User: The target is a peptidase C51 domain-containing protein from oysters (Ostreidae), and the binder is an 85-residue minibinder.

Target: MVYSTITALAVGLCFIAQSFAVTKDDIYNEAKKHVGSTKWKLVGNTYKCNIFVDDVFADVGAKCPQRHPLMFWKASPIGANEWGNSNSEYVLRTKCYTHISSVSSKQRGDVIAFPSTSGSGHVGIVSYGNQYISAGDKTVDEKAIPSGKPTTVWRYNYNKQGC

Starting binder: QSLSQLRAEMAQELRDELRAEQRSYQVIRAFARRRAREVRAAADDDDDDDDDQAERERKLASSRYTLGRTARRIDYLIRRLRQLQ

Folding the sequences together gives this model.
């Protein structure tokens, strides 16, 4: 009786969590539907890969790291180089992202960032087949994850309360 | 403790968050509306400093950004409550 009640409760909690949390497929599918879009194209010298990631996460209801979150009249999305910082206080203070220490452990829907010391860096959303989705200069595209570059991976805490 | 009780507790936490986000939305919306009026009024003032107008426009843009994010979080919380119930 007691162990059957515990088993039923565990199964029920599992179904509830699966049915209502933001999932990696929610994030992946939101990113994927924009492949080919020009909404985030380069304008002047303003690269928008970080804005694409911010918009993808916001549109599925996920909490996004922001500069100045307590001063809404100064708030803006974080840049690709900040996503590329594995110790980013902006990302960590959301309490909704976990740093994935090995790129080989990436999963679809993860944020993947390629920081740069000489430029803006680049950031996108992990896909299937060792690919990622990001806003390029003209369109959102899906392309192979480069090897041999500094790389940072973050996972959204899909089941954590408040996320 | 039952599944029904756990579901009810989760729903209440989501409702509390939803209520807080809705209050924030109204505050940010009112702020953005005031800033939009100030931006328009200053645009008609020949004596206004261009740097002051640029700062007003930046505050307005950031407030609208925050308002948009708050609205999307509200929509998400409503969807979550419907799925839970």
């Amino acid at each position: 009786m007691v162990y059957s009640t515990i088993t039923a409760l565990a199964v029920g909690l599992c179904f509830i969590a699966q049915s209502f949390a933001v999932t990696k497929d929610d994030i992946y599918n939101e990113a994927k539907k924009h492949v080919g879009s020009t909404k985030w194209k380069l304008v002047g010298n303003t690269y928008k890969c970080n804005i694409f990631v911010d918009d993808v996460f916001a549109d599925v209801g996920a909490k996004c790291p922001q500069r100045h979150p307590l001063m809404f009249w100064k708030a803006s999305p974080i840049g690709a180089n900040e996503w590329g910082n594995s110790n980013s206080e902006y990302v960590l203070r959301t309490k909704c992202y976990t740093h994935i220490s090995s790129v080989s452990s990436k999963q679809r829907g993860d944020v993947i960032a390629f920081p740069s010391t000489s430029g803006s860096g680049h950031v996108g959303i992990v896909s299937y087949g060792n690919q990622y989705i990001s806003a390029g200069d003209k369109t959102v595209d899906e392309k192979a994850i480069p090897s041999g570059k500094p790389t940072t991976v973050w996972r959204y805490n899909y089941n954590k309360q408040g996320c | 403790q039952s599944l029904s009780q756990l579901r009810a507790e989760m729903a209440q936490e989501l409702r509390d968050e939803l209520r807080a986000e809705q209050r924030s939305y109204q505050v940010i919306r009112a702020f953005a509306r005031r800033r939009a009026r100030e931006v328009r009024a200053a645009a008609d003032d020949d004596d206004d400093d261009d740097d002051d107008q640029a700062e007003r426009e930046r505050k307005l843009a950031s407030s609208r950004y925050t308002l948009g994010r708050t609205a999307r979080r509200i929509d998400y919380l409503i969807r979550r409550l419907r799925q839970l119930q």

How does this design sit?

Expert: Binder helix 2 runs from the target's F72 and W73, past its acidic D54, D55 and D59, to its F20. Helix 1 also reaches the target's F72 and W73, along with its K63, Q161 and N-terminal segment. All structures and outcomes here come from computation, not experiment.

User: Does the variant with S62->R, Y65->F, R72->F and Y76->H enhance binding?

Expert: No, predicted binding falls sharply, and no reliable pose emerges. In the starting design, binder S62 hydrogen-bonds to the target backbone at W73 and A75, Y65 to target D54, and R72 pairs with target D55 and D59. Phenylalanines cannot supply those polar links, and histidine offers less surface than Y76 against target V22 and G61. Any of these could matter.

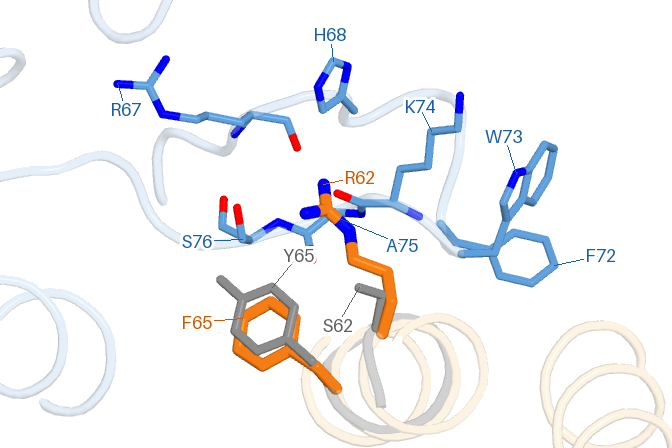
Y65->F and S62->R overlaid on the earlier pose near target W73, K74 and A75, with old side chains gray, new ones orange and target residues blue. The close-ups each come from a single predicted structure, whose polar contacts are dashed; only those that persist from model to model count as bonds in the text.

User: What is the impact of I28->A, Y65->L and R69->Y?

Expert: Predicted binding strength drops steeply, leaving the pose uncertain. Binder I28 leans on target F72, Y65 lies against target Q66 and A75 to P77, and R69 forms salt bridges with target D54 and D55. Less packing surface and lost polar bonds plausibly add up.

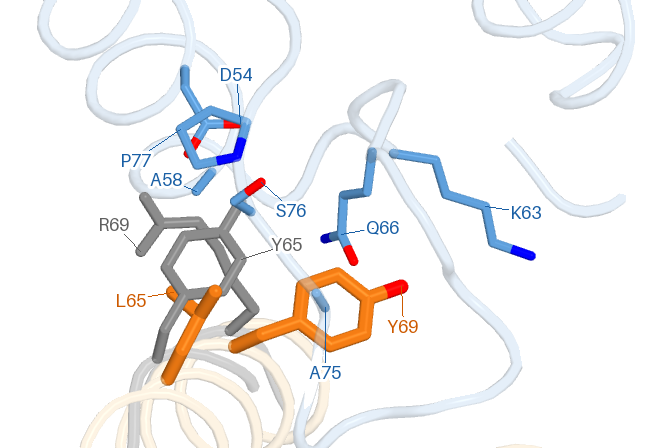
Y65->L and R69->Y overlaid on the earlier pose near target D54, Q66 and P77.

User: Is the variant with L14->I, S63->N, Y65->F and R72->Q better or worse than the current lead?

Expert: It is predicted to be much worse, with no dependable placement. Binder L14 has no lasting contact, while S63 touches target F72. The likelier costs are the hydroxyl that Y65 offers target D54 and the charge that R72 offers target D55 and D59.

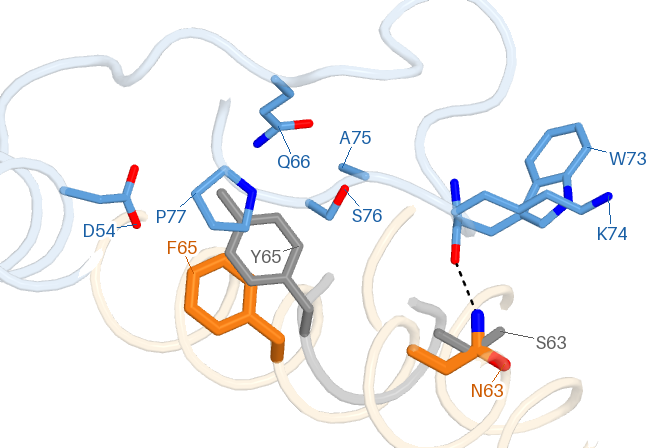
Y65->F and S63->N near target D54, W73 and A75.

User: What's the verdict on R73->M?

Expert: Unfavorable: weaker predicted binding and an unsettled pose. Binder R73 sits near the like-charged target K63, but also hydrogen-bonds to the target backbone at G61 and G162. Methionine cannot donate those bonds, which apparently outweigh any repulsion.

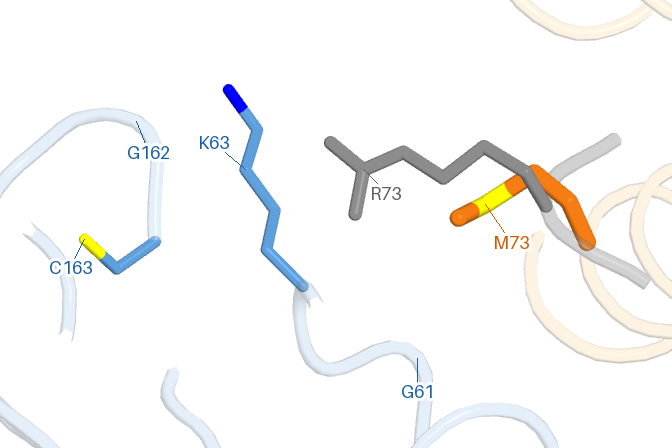
R73->M near target G61, K63 and G162.

User: Do L3->F, R69->N and R73->K favor binding or disfavor it?

Expert: They strongly disfavor it in the prediction, which finds no convincing pose. Binder L3 rests on target G12, where a ring may fit poorly. Asparagine is short and neutral for reaching target D54 and D55, and lysine lacks the branched head with which R73 bridges target G61 and G162.

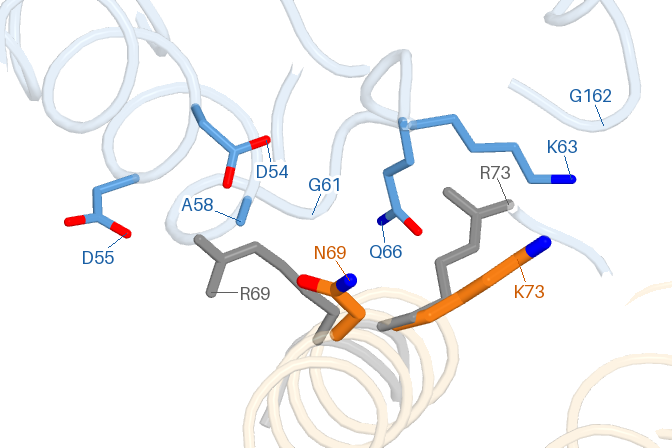
R69->N and R73->K overlaid on the earlier pose near target D54, D55 and G61.

User: Does combining K59->R, T66->Q, R69->N and R73->K enhance binding?

Expert: No, modelled binding is far weaker, again without a trustworthy pose. Binder K59 lies on target W73, and T66 hydrogen-bonds to the backbone of target F72, where glutamine may be too long. The recurring pair at 69 and 73 is suspect, though never tested alone.

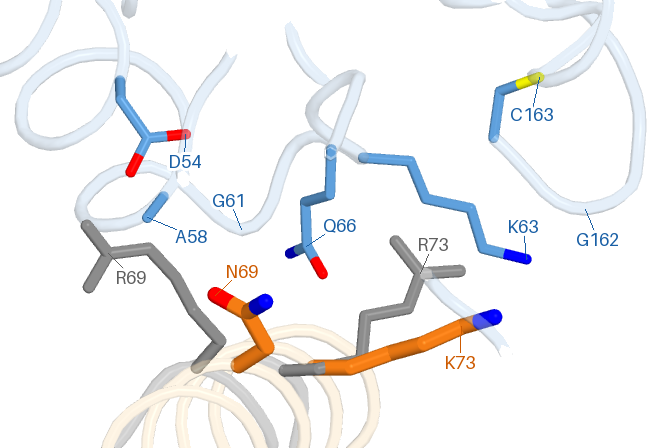
R69->N and R73->K overlaid on the earlier pose near target D54, G61 and G162.

User: How do E13->H, F31->Y and Y76->V affect binding strength?

Expert: It is predicted to decrease. Binder Y31 still covers target F72 and W73, but H13 only grazes target Q161, where E13 made a hydrogen bond. Binder V76 keeps target G61 and loses V22, suggesting it is too small. The salt bridge from binder E17 to target K63 also disappears.

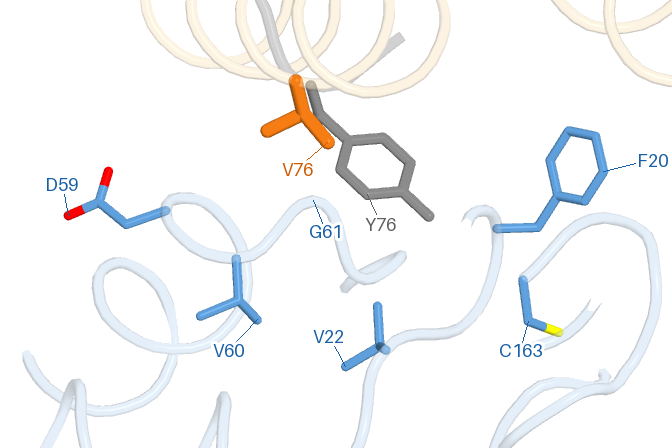
Y76->V near target V22 and G61.

User: Is K59->M better or worse than the current lead?

Expert: It is predicted to be better, and becomes the current lead. Both side chains lie against target W73, so the contacts alone don't explain the gain. An uncharged chain may be more comfortable against that aromatic ring.

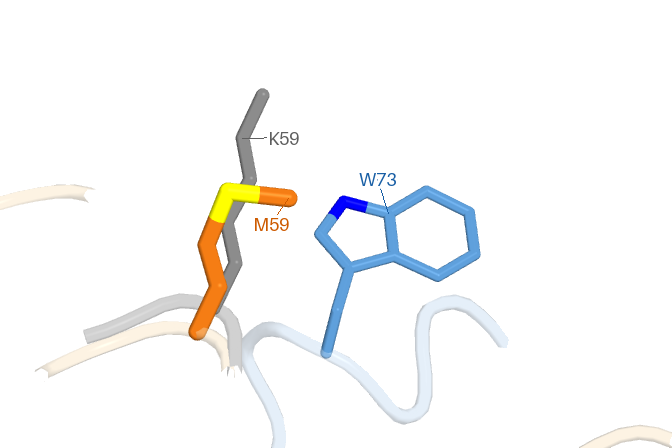
K59->M beside target W73.

User: What's the verdict on S4->A, T66->S and R69->Q?

Expert: Favorable: much stronger predicted binding, so all three join the current lead. Binder position 4 stays out of contact, and S66 preserves the hydrogen bond and packing with target F72. Binder Q69 replaces a salt bridge to target D54 with a hydrogen bond and leaves target C64 and Q66.

Elsewhere, binder V27 gains contact with target F72 as S63 loses it, and binder R73 adds a hydrogen bond to the backbone of target C163. Smaller side chains may let the binder settle better, but no single mutation can take the credit.

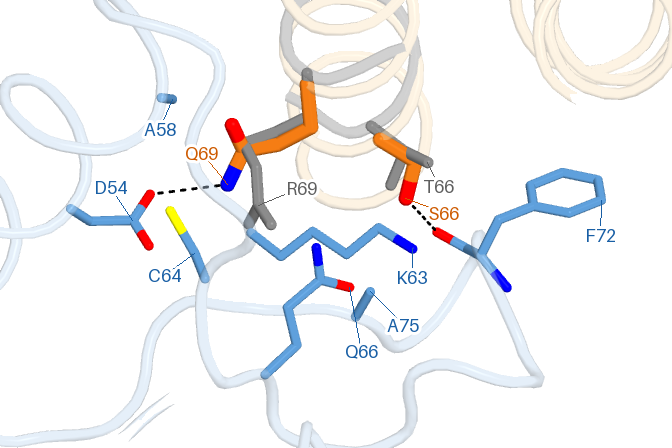
R69->Q and T66->S near target D54, Q66 and F72.

User: Does S66->D favor binding or disfavor it?

Expert: It heavily disfavors predicted binding, and the pose becomes unreliable. Serine, like threonine, can donate a hydrogen bond to the backbone of target F72. Aspartate normally cannot, and would probably put a charge against that residue's ring.

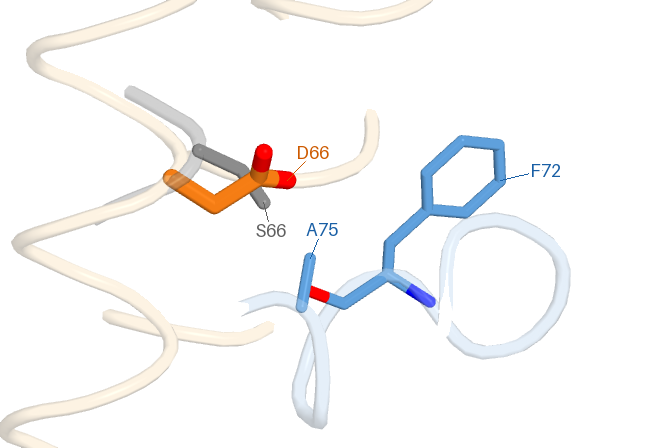
S66->D near target F72 and A75.

User: Does A32->I enhance binding?

Expert: No, predicted binding is essentially unaltered, and the lead stays. Neither side chain steadily touches the target. Binder M10 picks up target F20 and binder S63 regains target F72, without evident benefit.

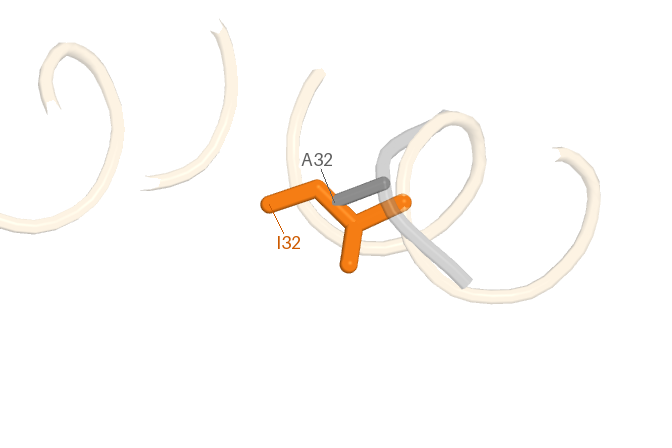
A32->I, with no target residue close enough to draw.

User: What is the impact of E13->Q, E55->D, Y65->R and R80->A?

Expert: Predicted binding strength falls greatly, with no clear pose. Binder E13 bonds to target Q161, while E55 lies outside the interface. Arginine at 65 could pair with target D54, but may not reproduce the ring's fit along target A75 to P77. Alanine also removes binder R80's packing and backbone hydrogen bond with target F20.

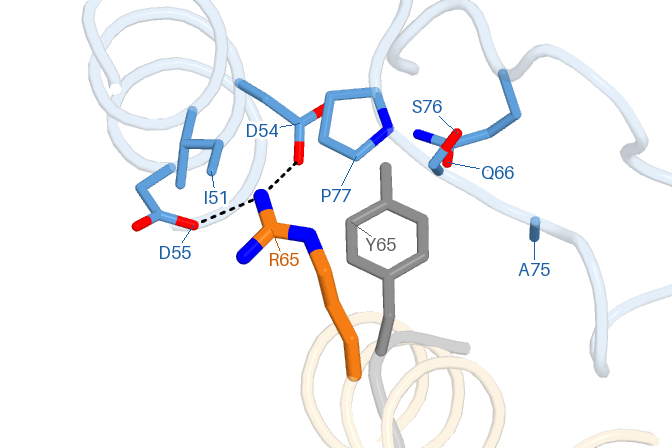
Y65->R near target D54, Q66 and P77.

User: Is the variant with L3->V, L6->Y, R7->K and Y65->H better or worse than the current lead?

Expert: Far worse by prediction, and its placement is uncertain. Binder L3 and R7 merely brush target I16, while L6 meets target L9 and L13. Histidine at 65 may be too short to reach target D54 while filling the tyrosine's place.

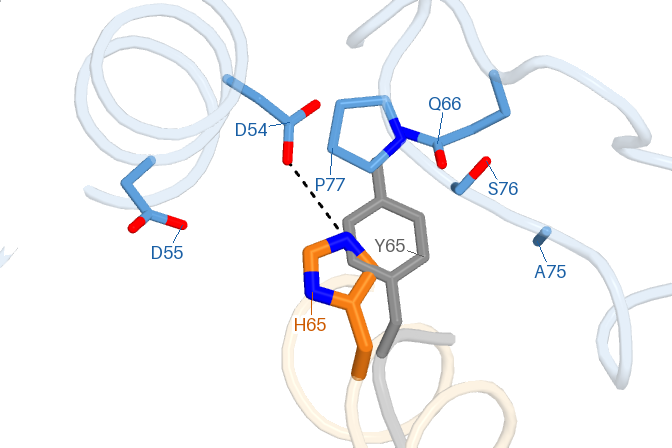
Y65->H near target D54, A75 and P77.

User: What's the verdict on L3->I, L6->V, Q69->L and R79->V?

Expert: Unfavorable: much weaker predicted binding, with no firm pose. Leucine cannot keep binder Q69's hydrogen bond to target D54, and valine offers less than binder L6 to target L9 and L13. Binder L3 and R79 have only marginal contacts, but their effects cannot be separated.

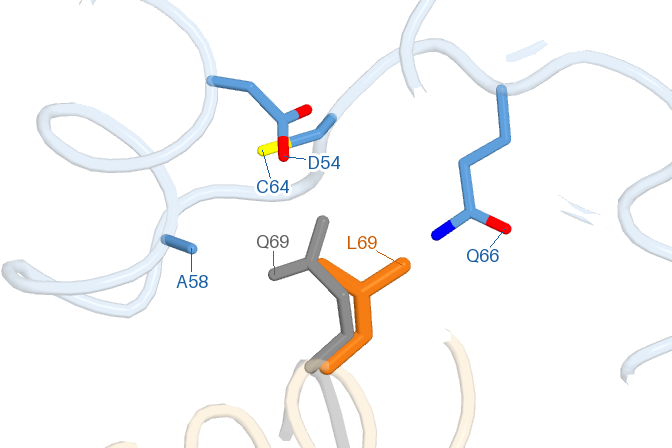
Q69->L overlaid on the earlier pose near target D54 and Q66.

User: Does Y76->R favor binding or disfavor it?

Expert: It strongly disfavors predicted binding. Binder R76 keeps the packing on target V22 and G61 and adds hydrogen bonds to the target backbone at F20 and G61. However, binder R73 loses its own bond to target G61, and binder E17 loses its salt bridge with target K63. The new arginine may compete with its neighbor, so extra bonds at one position need not help overall.

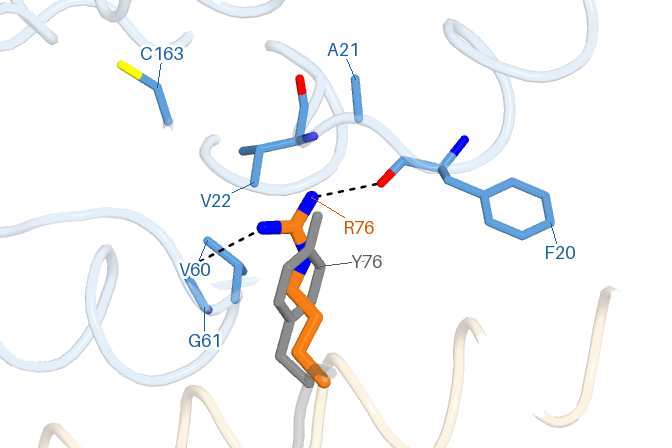
Y76->R near target F20, V22 and G61.

User: Does R79->Y enhance binding?

Expert: No, it is expected to reduce binding greatly. Binder R79 only skims target V60, Y79 makes no lasting contact, and binder R73 loses its bond to target C163. These small changes don't fully explain the drop, though positive charge near target D59 may help.

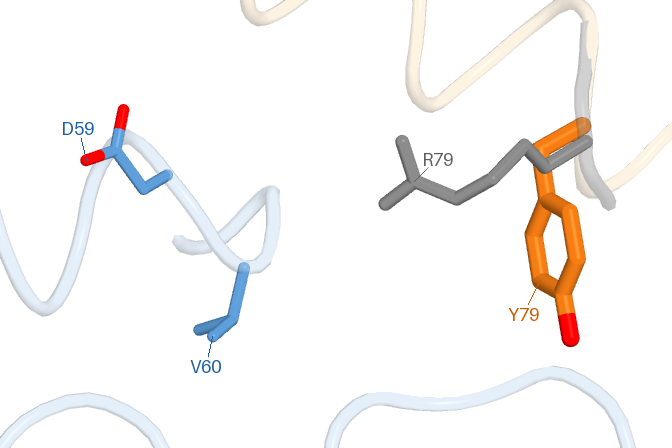
R79->Y near target D59 and V60.

User: How do S62->A, R72->I and L84->I affect binding strength?

Expert: It decreases sharply in the prediction, and the pose is in doubt. Alanine lacks the hydroxyl that binder S62 offers the backbone of target A75. Isoleucine at 72 cannot pair with target D55 and D59, and at 84 it may fit target F20 differently. The polar losses seem the likelier cause.

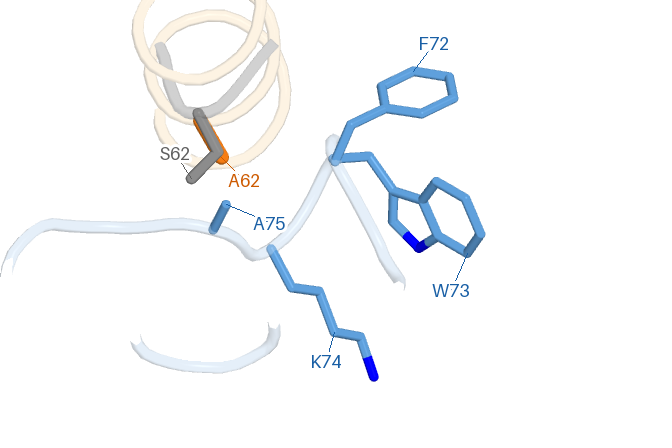
S62->A overlaid on the earlier pose near target W73, K74 and A75.

User: Is the variant with E9->Q, M10->E, E13->A and M59->Q better or worse than the current lead?

Expert: It is predicted to be better, and all four are carried forward. Binder position 9 remains out of contact, E10 gives up methionine's contact with target I16, and A13 loses the hydrogen bond to target Q161. Binder Q59 still lies on target W73. The contacts don't explain the gain, but suggest those lost helix 1 interactions are dispensable.

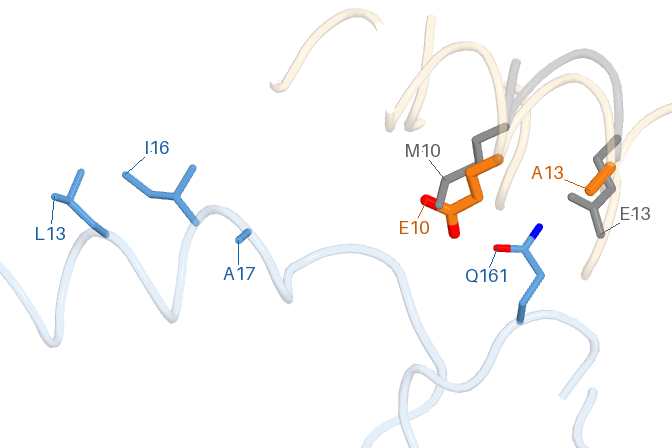
E13->A and M10->E near target I16 and Q161.

User: Which design is best overall?

Expert: That last variant, which has a confidently modelled interface and far stronger predicted binding than the start. It carries S4->A, E9->Q, M10->E, E13->A, K59->Q, T66->S and R69->Q.

Final binder: QSLAQLRAQEAQALRDELRAEQRSYQVIRAFARRRAREVRAAADDDDDDDDDQAERERQLASSRYSLGQTARRIDYLIRRLRQLQ

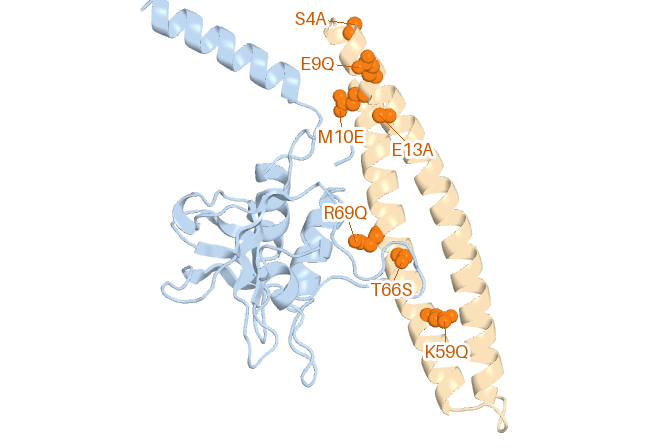
The final complex, with the target pale blue, the binder pale orange and side chains that differ from the start as orange spheres.

User: What does this target want from a binder?

Expert: The predictions favor hydrophobic binder V27, I28 and F31 around target F72 and W73, an uncharged residue at 59, and small hydroxyl side chains at 62 and 66 for the neighboring target backbone. Around the target's aspartates, they favor binder Y65, R72 and glutamine at 69. Further along, binder R73 bonds to the target backbone, E17 pairs with target K63, Y76 covers target V22 and G61, and R80, Q83 and L84 gather on target F20.

Single mutations argue against aspartate at binder position 66, methionine at 73, arginine at 76 and tyrosine at 79. Every variant replacing Y65 or R72 also has much weaker predicted binding, though always alongside other mutations, so the predictions tentatively favor keeping both.